Client: What chemical problem does this site pose for a binder?

Consultant: The target is Cas2, a CRISPR-associated endoribonuclease, and the binder is a nanobody. The site is a helical surface where greasy and charged groups sit side by side. The target's L27, F28 and Y29 offer oily and aromatic surface, its E46, D47 and E54 carry negative charge, and its R53 carries positive charge. A binder has to cover the first group without leaving the charges unpaired. Every structure and every binding outcome discussed here is a computer prediction, not a measurement.

Client: These are the two chains, each numbered sequentially from its first residue.

Target sequence: MKNMRCIYVVYDIQDDGLRSNLANILLFYGLHRVQYSVFNGLISMEDKYNLLREINSLSIGKEDKIHIFDLCKNCMSNAIMIGKIDEGKEHIIF
Starting nanobody: QVQLVESGGALVQPGGSLRLSCAASGFTLSIDNIRWYRQAPGKEREWVAGMKSSSGSTSYEDSVKGRFTISRDDARNTVYLQMNSLKPEDTAVYYCNVFLYENYWGQGTQVTVSS

Modelled complex:
Amino acid sequence: MKNMRCIYVVYDIQDDGLRSNLANILLFYGLHRVQYSVFNGLISMEDKYNLLREINSLSIGKEDKIHIFDLCKNCMSNAIMIGKIDEGKEHIIF
Amino acid sequence: QVQLVESGGALVQPGGSLRLSCAASGFTLSIDNIRWYRQAPGKEREWVAGMKSSSGSTSYEDSVKGRFTISRDDARNTVYLQMNSLKPEDTAVYYCNVFLYENYWGQGTQVTVSS
């Protein structure tokens, strides 16, 4: 799909409620948890803008961080993933 | 004024079915994403199902896939959650949610699954 983007969302959030809220938002947008604080998946450009709009509305704490990486298809195809994948979950590989 | 009103929550036996409704007013449902959440006693609110305004596509949390179906009736400005094969772990208060410039929530409707 030429209008789909692969993104990674990596975060460090102290408050349990806010952290859970962010995870729920990411799940709704079709991203999958690949590590405790890392989500990854395919998202349309429109959904990406809506996701960013929702994330920007969060009242994150002073020490909280949210990083979003938008990866090209070639960059993603060269990614190296080492370690065990969570059982029973599918991970998106380009 | 933006309002969301959930209804249809009930006591039902395991294996049963139930349809929840969320009536919206003060905005048109198709202009933003619509979601169902639930909150069981002593637990954090969790996302259950959603429908995207952009594509109309639906998505579901893993534990409800194949059992729950979200749908929308634009003429009635109402979103539904059809819940089949209900399990005791589905017991919760169910909320509908829309994000416009901020999150809007209904007051919730209680679903109880017990024998």
């Amino acid at each position: 799909m030429k209008n789909m983007r692969c993104i990674y969302v990596v975060y460090d959030i102290q408050d349990d409620g806010l952290r859970s809220n962010l995870a729920n938002i990411l799940l709704f947008y079709g991203l999958h948890r690949v590590q405790y604080s890392v989500f990854n998946g395919l998202i349309s450009m429109e959904d990406k803008y809506n996701l960013l709009r929702e994330i920007n509305s969060l009242s994150i704490g002073k020490e909280d961080k949210i990083h979003i990486f938008d990866l090209c298809k070639n960059c993603m195809s060269n990614a190296i993933m080492i370690g065990k994948i969570d059982e029973g979950k599918e991970h998106i590989i380009f | 004024q933006v309002q969301l009103v959930e209804s249809g929550g009930a006591l039902v036996q395991p294996g049963g079915s139930l349809r929840l409704s969320c009536a919206a007013s003060g905005f048109t449902l198709s202009i933003d994403n619509i979601r169902w959440y639930r909150q069981a006693p002593g637990k954090e609110r969790e996302w259950v199902a959603g429908m995207k305004s952009s594509s109309g596509s639906t998505s579901y949390e893993d534990s409800v896939k194949g059992r729950f179906t979200i749908s929308r009736d634009d003429a009635r400005n109402t979103v539904y959650l059809q819940m089949n094969s209900l399990k005791p772990e589905d017991t919760a208060v169910y909320y509908c949610n829309v994000f416009l410039y901020e999150n809007y929530w209904g007051q919730g409707t209680q679903v109880t699954v017990s024998s």

Consultant: In the starting model, the binder's R35 and K52 pair with the target's E54 and D47, while its D32 pairs with the target's R53. The binder's N33 and W47 cover the target's F28, and its F99 lies against the target's R53, E54 and S57.

Client: The first candidate joins N33V in CDR1 to L100G in CDR3. N33 packs against the target's F28 and hydrogen-bonds to its Y29; L100 gives a backbone hydrogen bond to the target's R53. Does the pair weaken or strengthen binding to the target?

Consultant: It weakens it, by a large predicted margin, so the starting design remains the running best. The model finds no reliable pose, so the new contacts can't be read. Valine's side chain cannot hydrogen-bond to Y29 as asparagine's does, which may contribute, but the two mutations can't be separated.

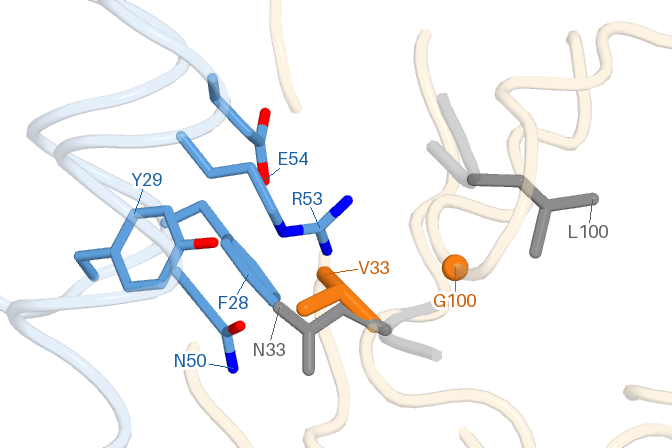
N33V and L100G near the target's F28, Y29 and R53, with the old side chains gray, the new ones orange and the target's residues blue. Each close-up shows one of several predicted models, with close polar atoms joined by dashes; the description keeps to bonds found in a majority of the models.

Client: The next candidate, again from the starting design, carries N33I, F99R and Y101Q. F99 packs on the target's R53, E54 and S57, and Y101 only grazes R53. Would these mutations disrupt binding to the target?

Consultant: Yes, binding is predicted to be badly disrupted, and the running best is unchanged. Again no trustworthy pose emerges. One plausible factor is that F99R swaps an aromatic ring for a positive charge close to the target's own positive R53. The blame can't be divided among the three.

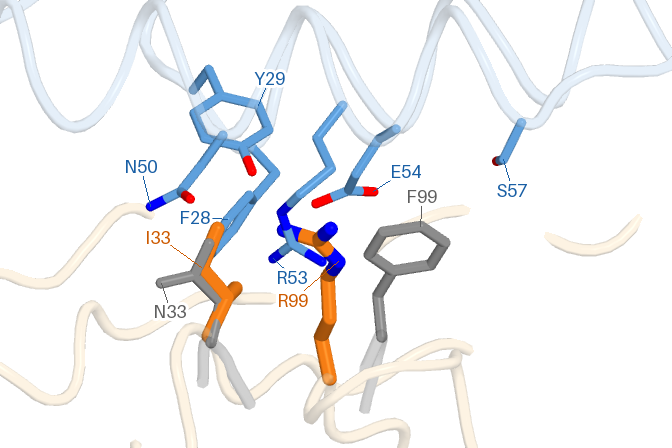
N33I and F99R near the target's F28, Y29, R53, E54 and S57.

Client: Now N33D with two CDR2 mutations, G50R and K52R. G50 lightly touches the target's F28; K52 packs on F28, Y29 and D47 and forms a salt bridge with D47. Say whether this raises binding.

Consultant: It doesn't; predicted binding drops steeply, and the starting design stays in place. The binder's placement is too uncertain to read contacts from. K52R at least keeps the positive charge, whereas G50R puts a long, charged side chain where there was none, so crowding is a possible cause.

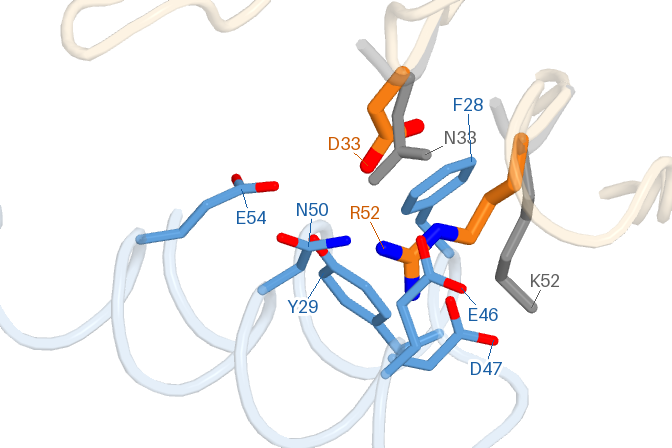
N33D and K52R near the target's F28, Y29, D47 and E54.

Client: Next, D32Y and I34M in CDR1 with S55D in CDR2. D32 has its salt bridge with the target's R53, I34 brushes F28, and S55 has no steady contact. Does this trio weaken or strengthen binding to the target?

Consultant: It strengthens it, according to the prediction, and all three mutations carry forward into a new running best. Y32 makes no lasting contact, and M34 still just brushes F28. D55 packs on the target's K2 and forms a salt bridge with it. That new pairing of opposite charges may offset the one lost at position 32, though the gain belongs to the trio.

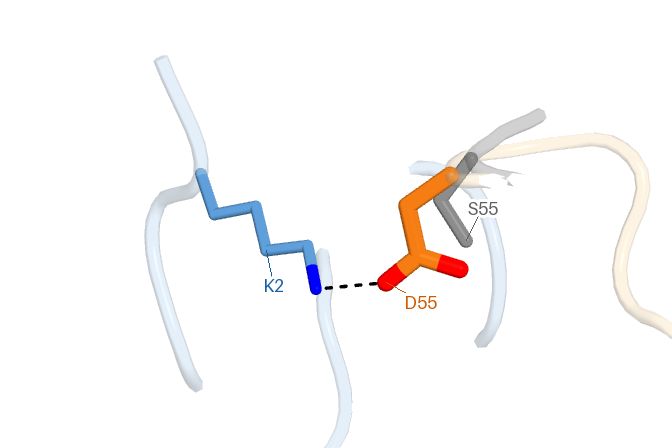
S55D beside the target's K2.

Client: On that design, consider M51A, K52G and S59I, all in CDR2. M51 grazes the target's F28, K52 holds D47, and S59's side chain hydrogen-bonds to the backbone of F28. Would they disrupt binding to the target?

Consultant: Yes, severe disruption is predicted, and the running best stands. No dependable pose is available. K52G removes the positive charge that answered the target's D47, a likely part of the loss, but the other two mutations may share in it.

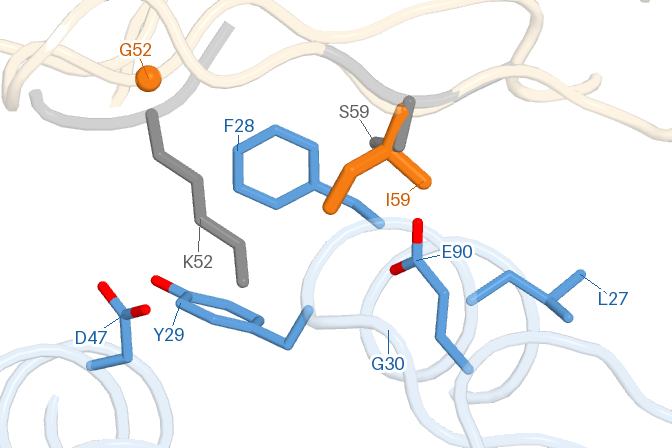
K52G and S59I near the target's F28, Y29 and D47.

Client: Then N33R with D55Y. N33 still packs on the target's F28 and bonds to Y29, and D55 holds K2. Say whether the pair raises binding.

Consultant: It doesn't; the prediction is far weaker binding, and neither mutation is kept. The modelled position is unreliable. D55Y gives up the negative charge that faced the target's K2, while N33R adds length and charge beside F28. Either could matter.

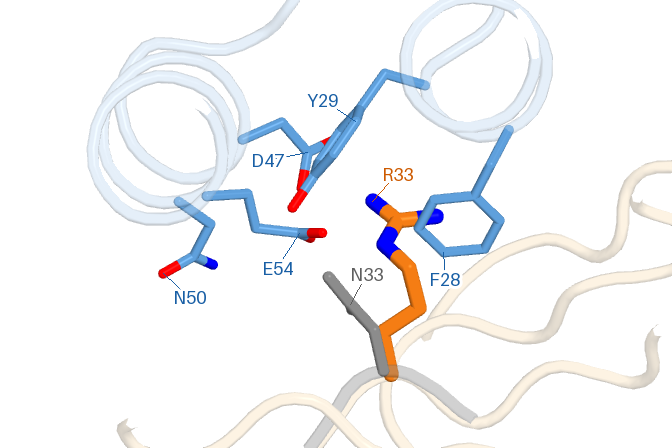
N33R near the target's F28, Y29, D47 and E54.

Client: What about S59Y with L100F? S59 hydrogen-bonds to the backbone of the target's F28, and L100's own backbone bonds to R53. Does this weaken or strengthen binding to the target?

Consultant: It weakens it greatly in the prediction, so the running best holds. The contacts of Y59 and F100 can't be assigned with confidence. Both new side chains are larger than the old ones, and poor fit is a reasonable guess.

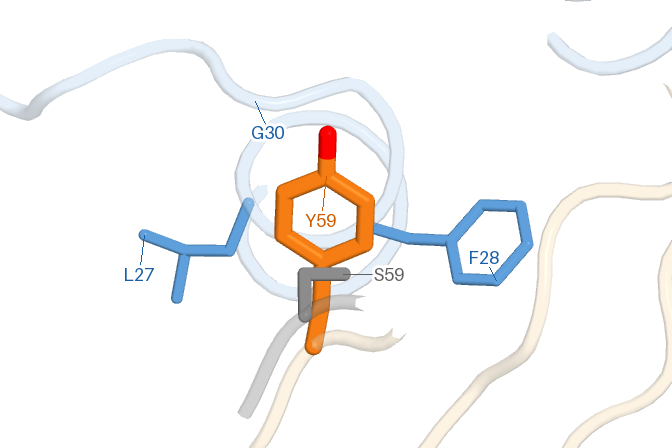
S59Y near the target's L27, F28 and G30.

Client: The next candidate has K52R, S54A and L100F. K52 packs on the target's F28, Y29 and D47 and pairs with D47; S54 packs on E46 and hydrogen-bonds to D47; L100 has its backbone bond to R53. Would binding to the target be disrupted?

Consultant: Yes, weaker binding is predicted, though not a collapse, and the running best stays. R52 keeps the salt bridge with D47 and the packing on F28 and Y29, and adds a hydrogen bond to F28's backbone. A54 still packs on E46 but cannot make the side-chain hydrogen bond to D47. F100 loses its steady contact, and the framework residues Y37, R45 and W47 lose contacts with the target's N24. Binder D55 also ends up near D47, a like charge. The shortfall can't be pinned on one mutation.

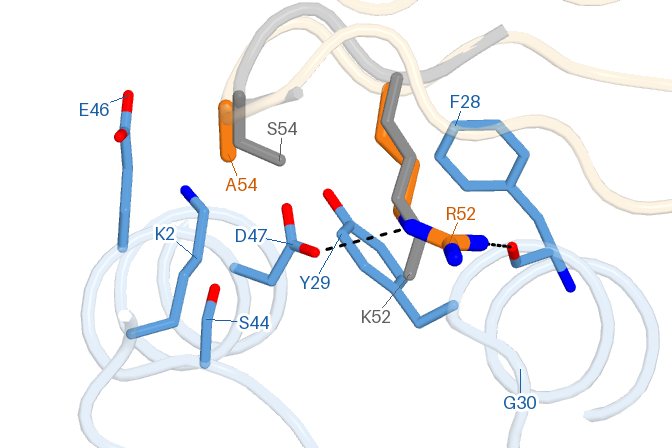
K52R and S54A near the target's F28, Y29, E46 and D47.

Client: Now N33D, D55S and Y101G together. N33 contacts the target's F28 and Y29, D55 pairs with K2, and Y101 skims R53. Say whether they raise binding.

Consultant: They don't; predicted binding falls, and the running best is retained. D33 still packs on F28 but loses the hydrogen bond to Y29. S55 has no charge to offer K2, and G101 makes only slight contact with R53 and S57. Hydrogen bonds from the binder's S54, S59 and L100 disappear too, so the loss is spread across the interface.

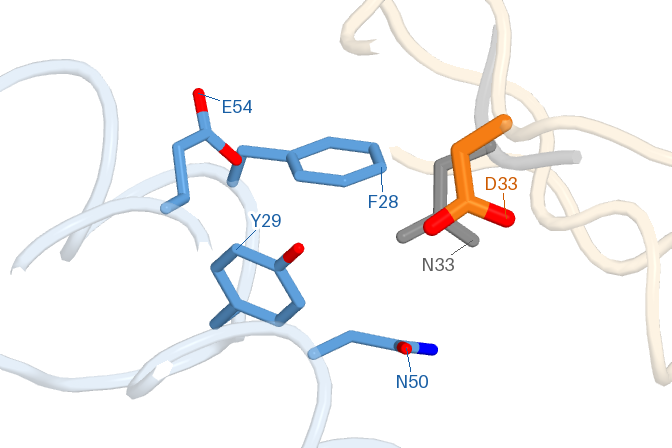
N33D near the target's F28, Y29 and E54.

Client: Another trio: N33Q, F99H and Y101W. N33 has the same two partners, F99 packs on the target's R53, E54 and S57, and Y101 skims R53. Does it weaken or strengthen binding to the target?

Consultant: It weakens it heavily, by prediction, and nothing is carried forward. No pose can be trusted. Glutamine keeps asparagine's polar group but is longer, and histidine is more polar than phenylalanine. Either change may fit poorly, and the trio doesn't say which matters.

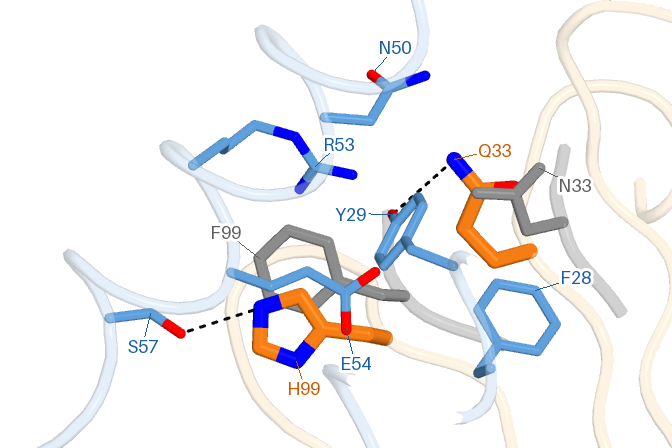
N33Q and F99H near the target's F28, Y29, R53, E54 and S57.

Client: Y101T alone, then. Y101 has only that slight touch on the target's R53. Would the mutation disrupt binding to the target?

Consultant: No, it is predicted to enhance binding, and T101 joins the running best. Being a single change, it earns the credit itself. Yet T101 touches R53 as lightly as Y101 did, so the contacts don't explain the gain.

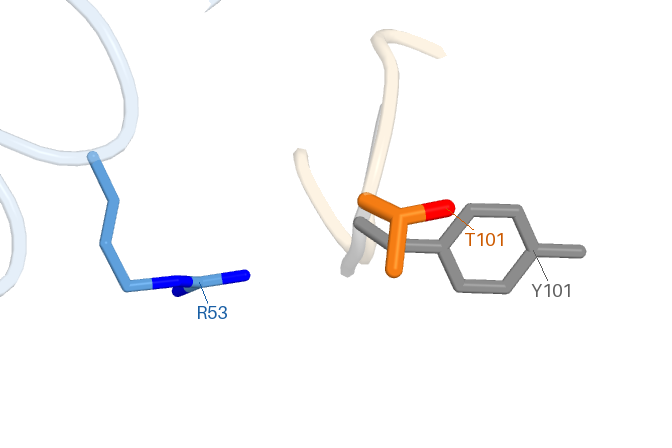
Y101T beside the target's R53.

Client: Another single mutation, G50T in CDR2, where G50 lightly touches the target's F28. Say whether it raises binding.

Consultant: It doesn't; it lowers predicted binding drastically, and G50 stays. The pose is too uncertain to show what T50 touches. Threonine is bulkier than glycine, so lack of room near F28 is the simplest inference.

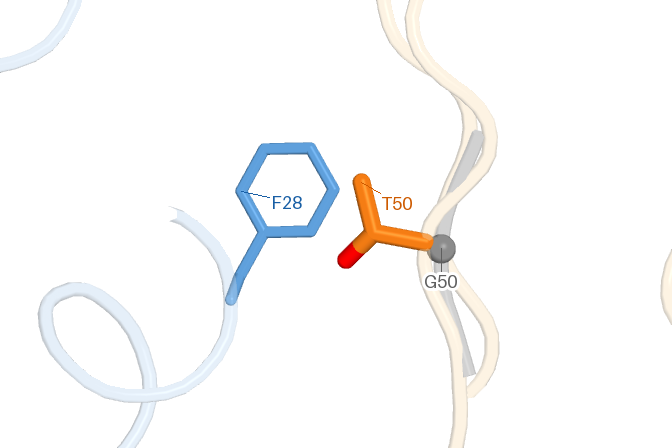
G50T beside the target's F28.

Client: Next, L100I with N103P, both in CDR3. L100 offers its backbone hydrogen bond to the target's R53, and N103 has no steady contact. Does the pair weaken or strengthen binding to the target?

Consultant: It strengthens it, the prediction says, and both mutations enter the running best. I100 keeps the backbone bond to R53, and P103 still has no steady contact. The contacts show no reason for the gain, nor which mutation supplies it.

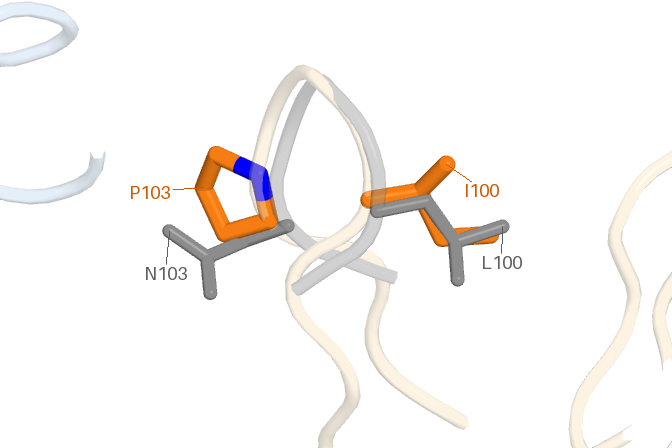
L100I and N103P in the binder's CDR3, with no target residue close enough to be drawn.

Client: From there, D55S with T101G. D55 no longer holds a steady contact with the target in this running best, and T101 lightly touches R53 and S57. Would the pair disrupt binding to the target?

Consultant: Yes, binding is predicted to weaken, so D55 and T101 remain. S55 also lacks a steady contact, and G101 touches the same two residues. The visible losses are elsewhere: S54's hydrogen bond to the target's D47 and I100's backbone bond to R53. How the mutations cause them is unclear.

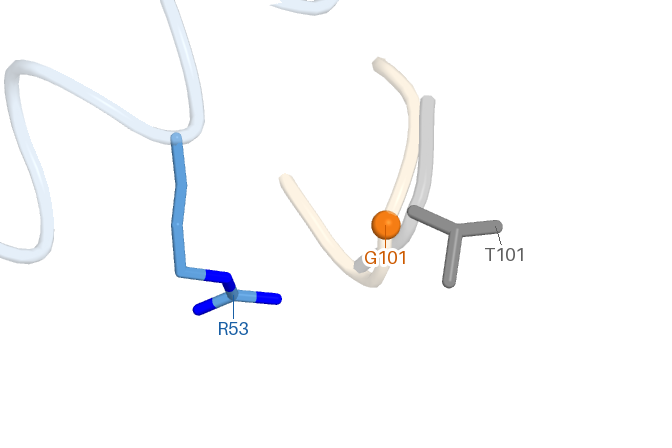
T101G beside the target's R53.

Client: D55S again, this time with F99Y. F99 packs on the target's R53, E54 and S57. Say whether this raises binding.

Consultant: It doesn't; much weaker binding is predicted, and the running best is unchanged. Y99 shifts to pack on the target's I25 and E54 and gains a backbone hydrogen bond to R53. N33 gains a bond to E54, and E44 one to S20. Against that, K52 stops packing on Y29 and S54 loses its bond to D47. Tyrosine keeps the aromatic ring but adds a polar hydroxyl, which may suit this spot less well, though D55S is also present.

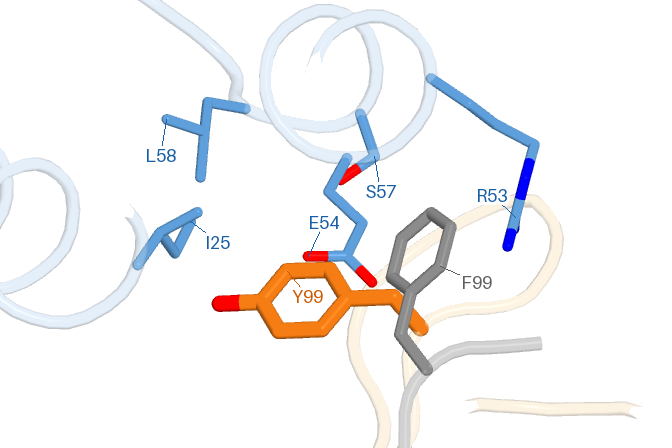
F99Y near the target's I25, R53, E54 and S57.

Client: R35K in CDR1 is a single mutation. R35 packs on the target's F28 and forms a salt bridge with E54. Does it weaken or strengthen binding to the target?

Consultant: It weakens it, on the model's reckoning, and R35 is kept. K35 retains both the packing and the salt bridge, so the listed contacts don't account for the loss. Positive charge alone seems not to be enough here.

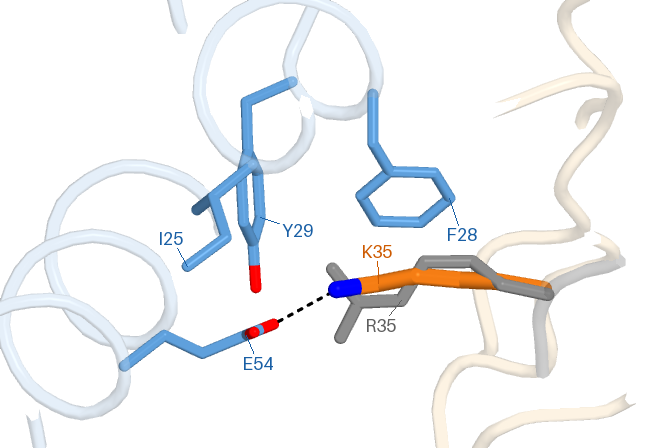
R35K near the target's F28 and E54.

Client: And R35W, at the same position with the same contacts to lose? Would it disrupt binding to the target?

Consultant: Yes, the predicted disruption is large, and R35 stays. No reliable pose is found. Tryptophan offers a broad ring for F28 but no positive charge for the target's E54, which is the likeliest reason.

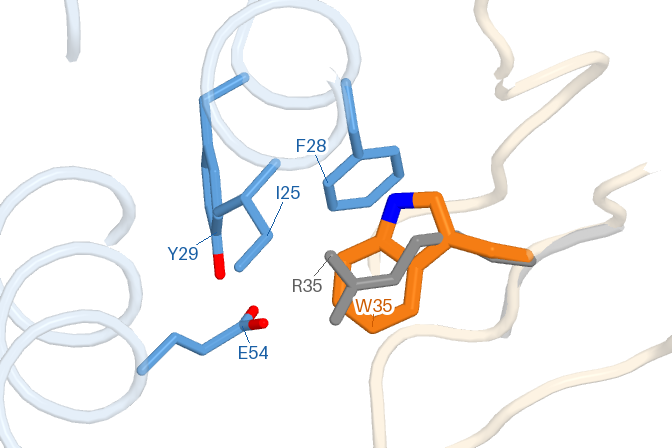
R35W near the target's F28 and E54.

Client: Which design finishes as the overall best?

Consultant: The one carrying D32Y, I34M, S55D, L100I, Y101T and N103P, predicted to bind far better than the starting design.

Final nanobody: QVQLVESGGALVQPGGSLRLSCAASGFTLSIYNMRWYRQAPGKEREWVAGMKSSDGSTSYEDSVKGRFTISRDDARNTVYLQMNSLKPEDTAVYYCNVFITEPYWGQGTQVTVSS

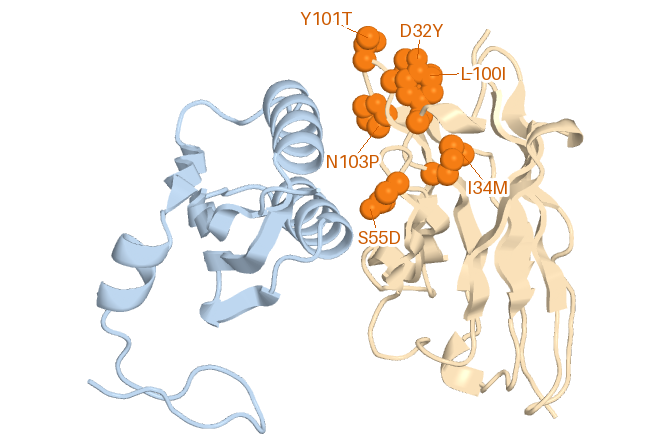
The whole final complex, with the target pale blue, the binder pale orange and the side chains that differ from the start shown as orange spheres.

Client: So what does this target want from a binder?

Consultant: The predictions favor arginine at binder position 35, facing the target's F28 and E54. Lysine and tryptophan were each tried there alone, and both lose. They also favor glycine at 50: threonine alone is costly, so bulk near F28 is best avoided.

Other lessons are less certain because mutations came together. N33, a small polar residue against F28 and Y29, is never improved upon by greasy, charged or longer replacements. F99 looks best as a plain aromatic against R53, E54 and S57, since arginine, histidine and tyrosine all appear in losing candidates. At 52, a positive charge for D47 makes sense; arginine can keep that salt bridge, but lysine remains in the best design. S54 is worth keeping for its hydrogen bond to D47, and bulkier residues at S59 appear only in losing candidates.

In CDR3, threonine at 101 helps by itself, while isoleucine at 100 and proline at 103 help as a pair, without a visible contact to explain either gain. D55 arrives in a winning trio, and its replacements appear only in losing groups, but its salt bridge with K2 does not last. The framework contacts of Y37, R45 and W47 around N24, L27 and F28 run through the final model too. No mutation tests them directly, so keeping them is the cautious choice.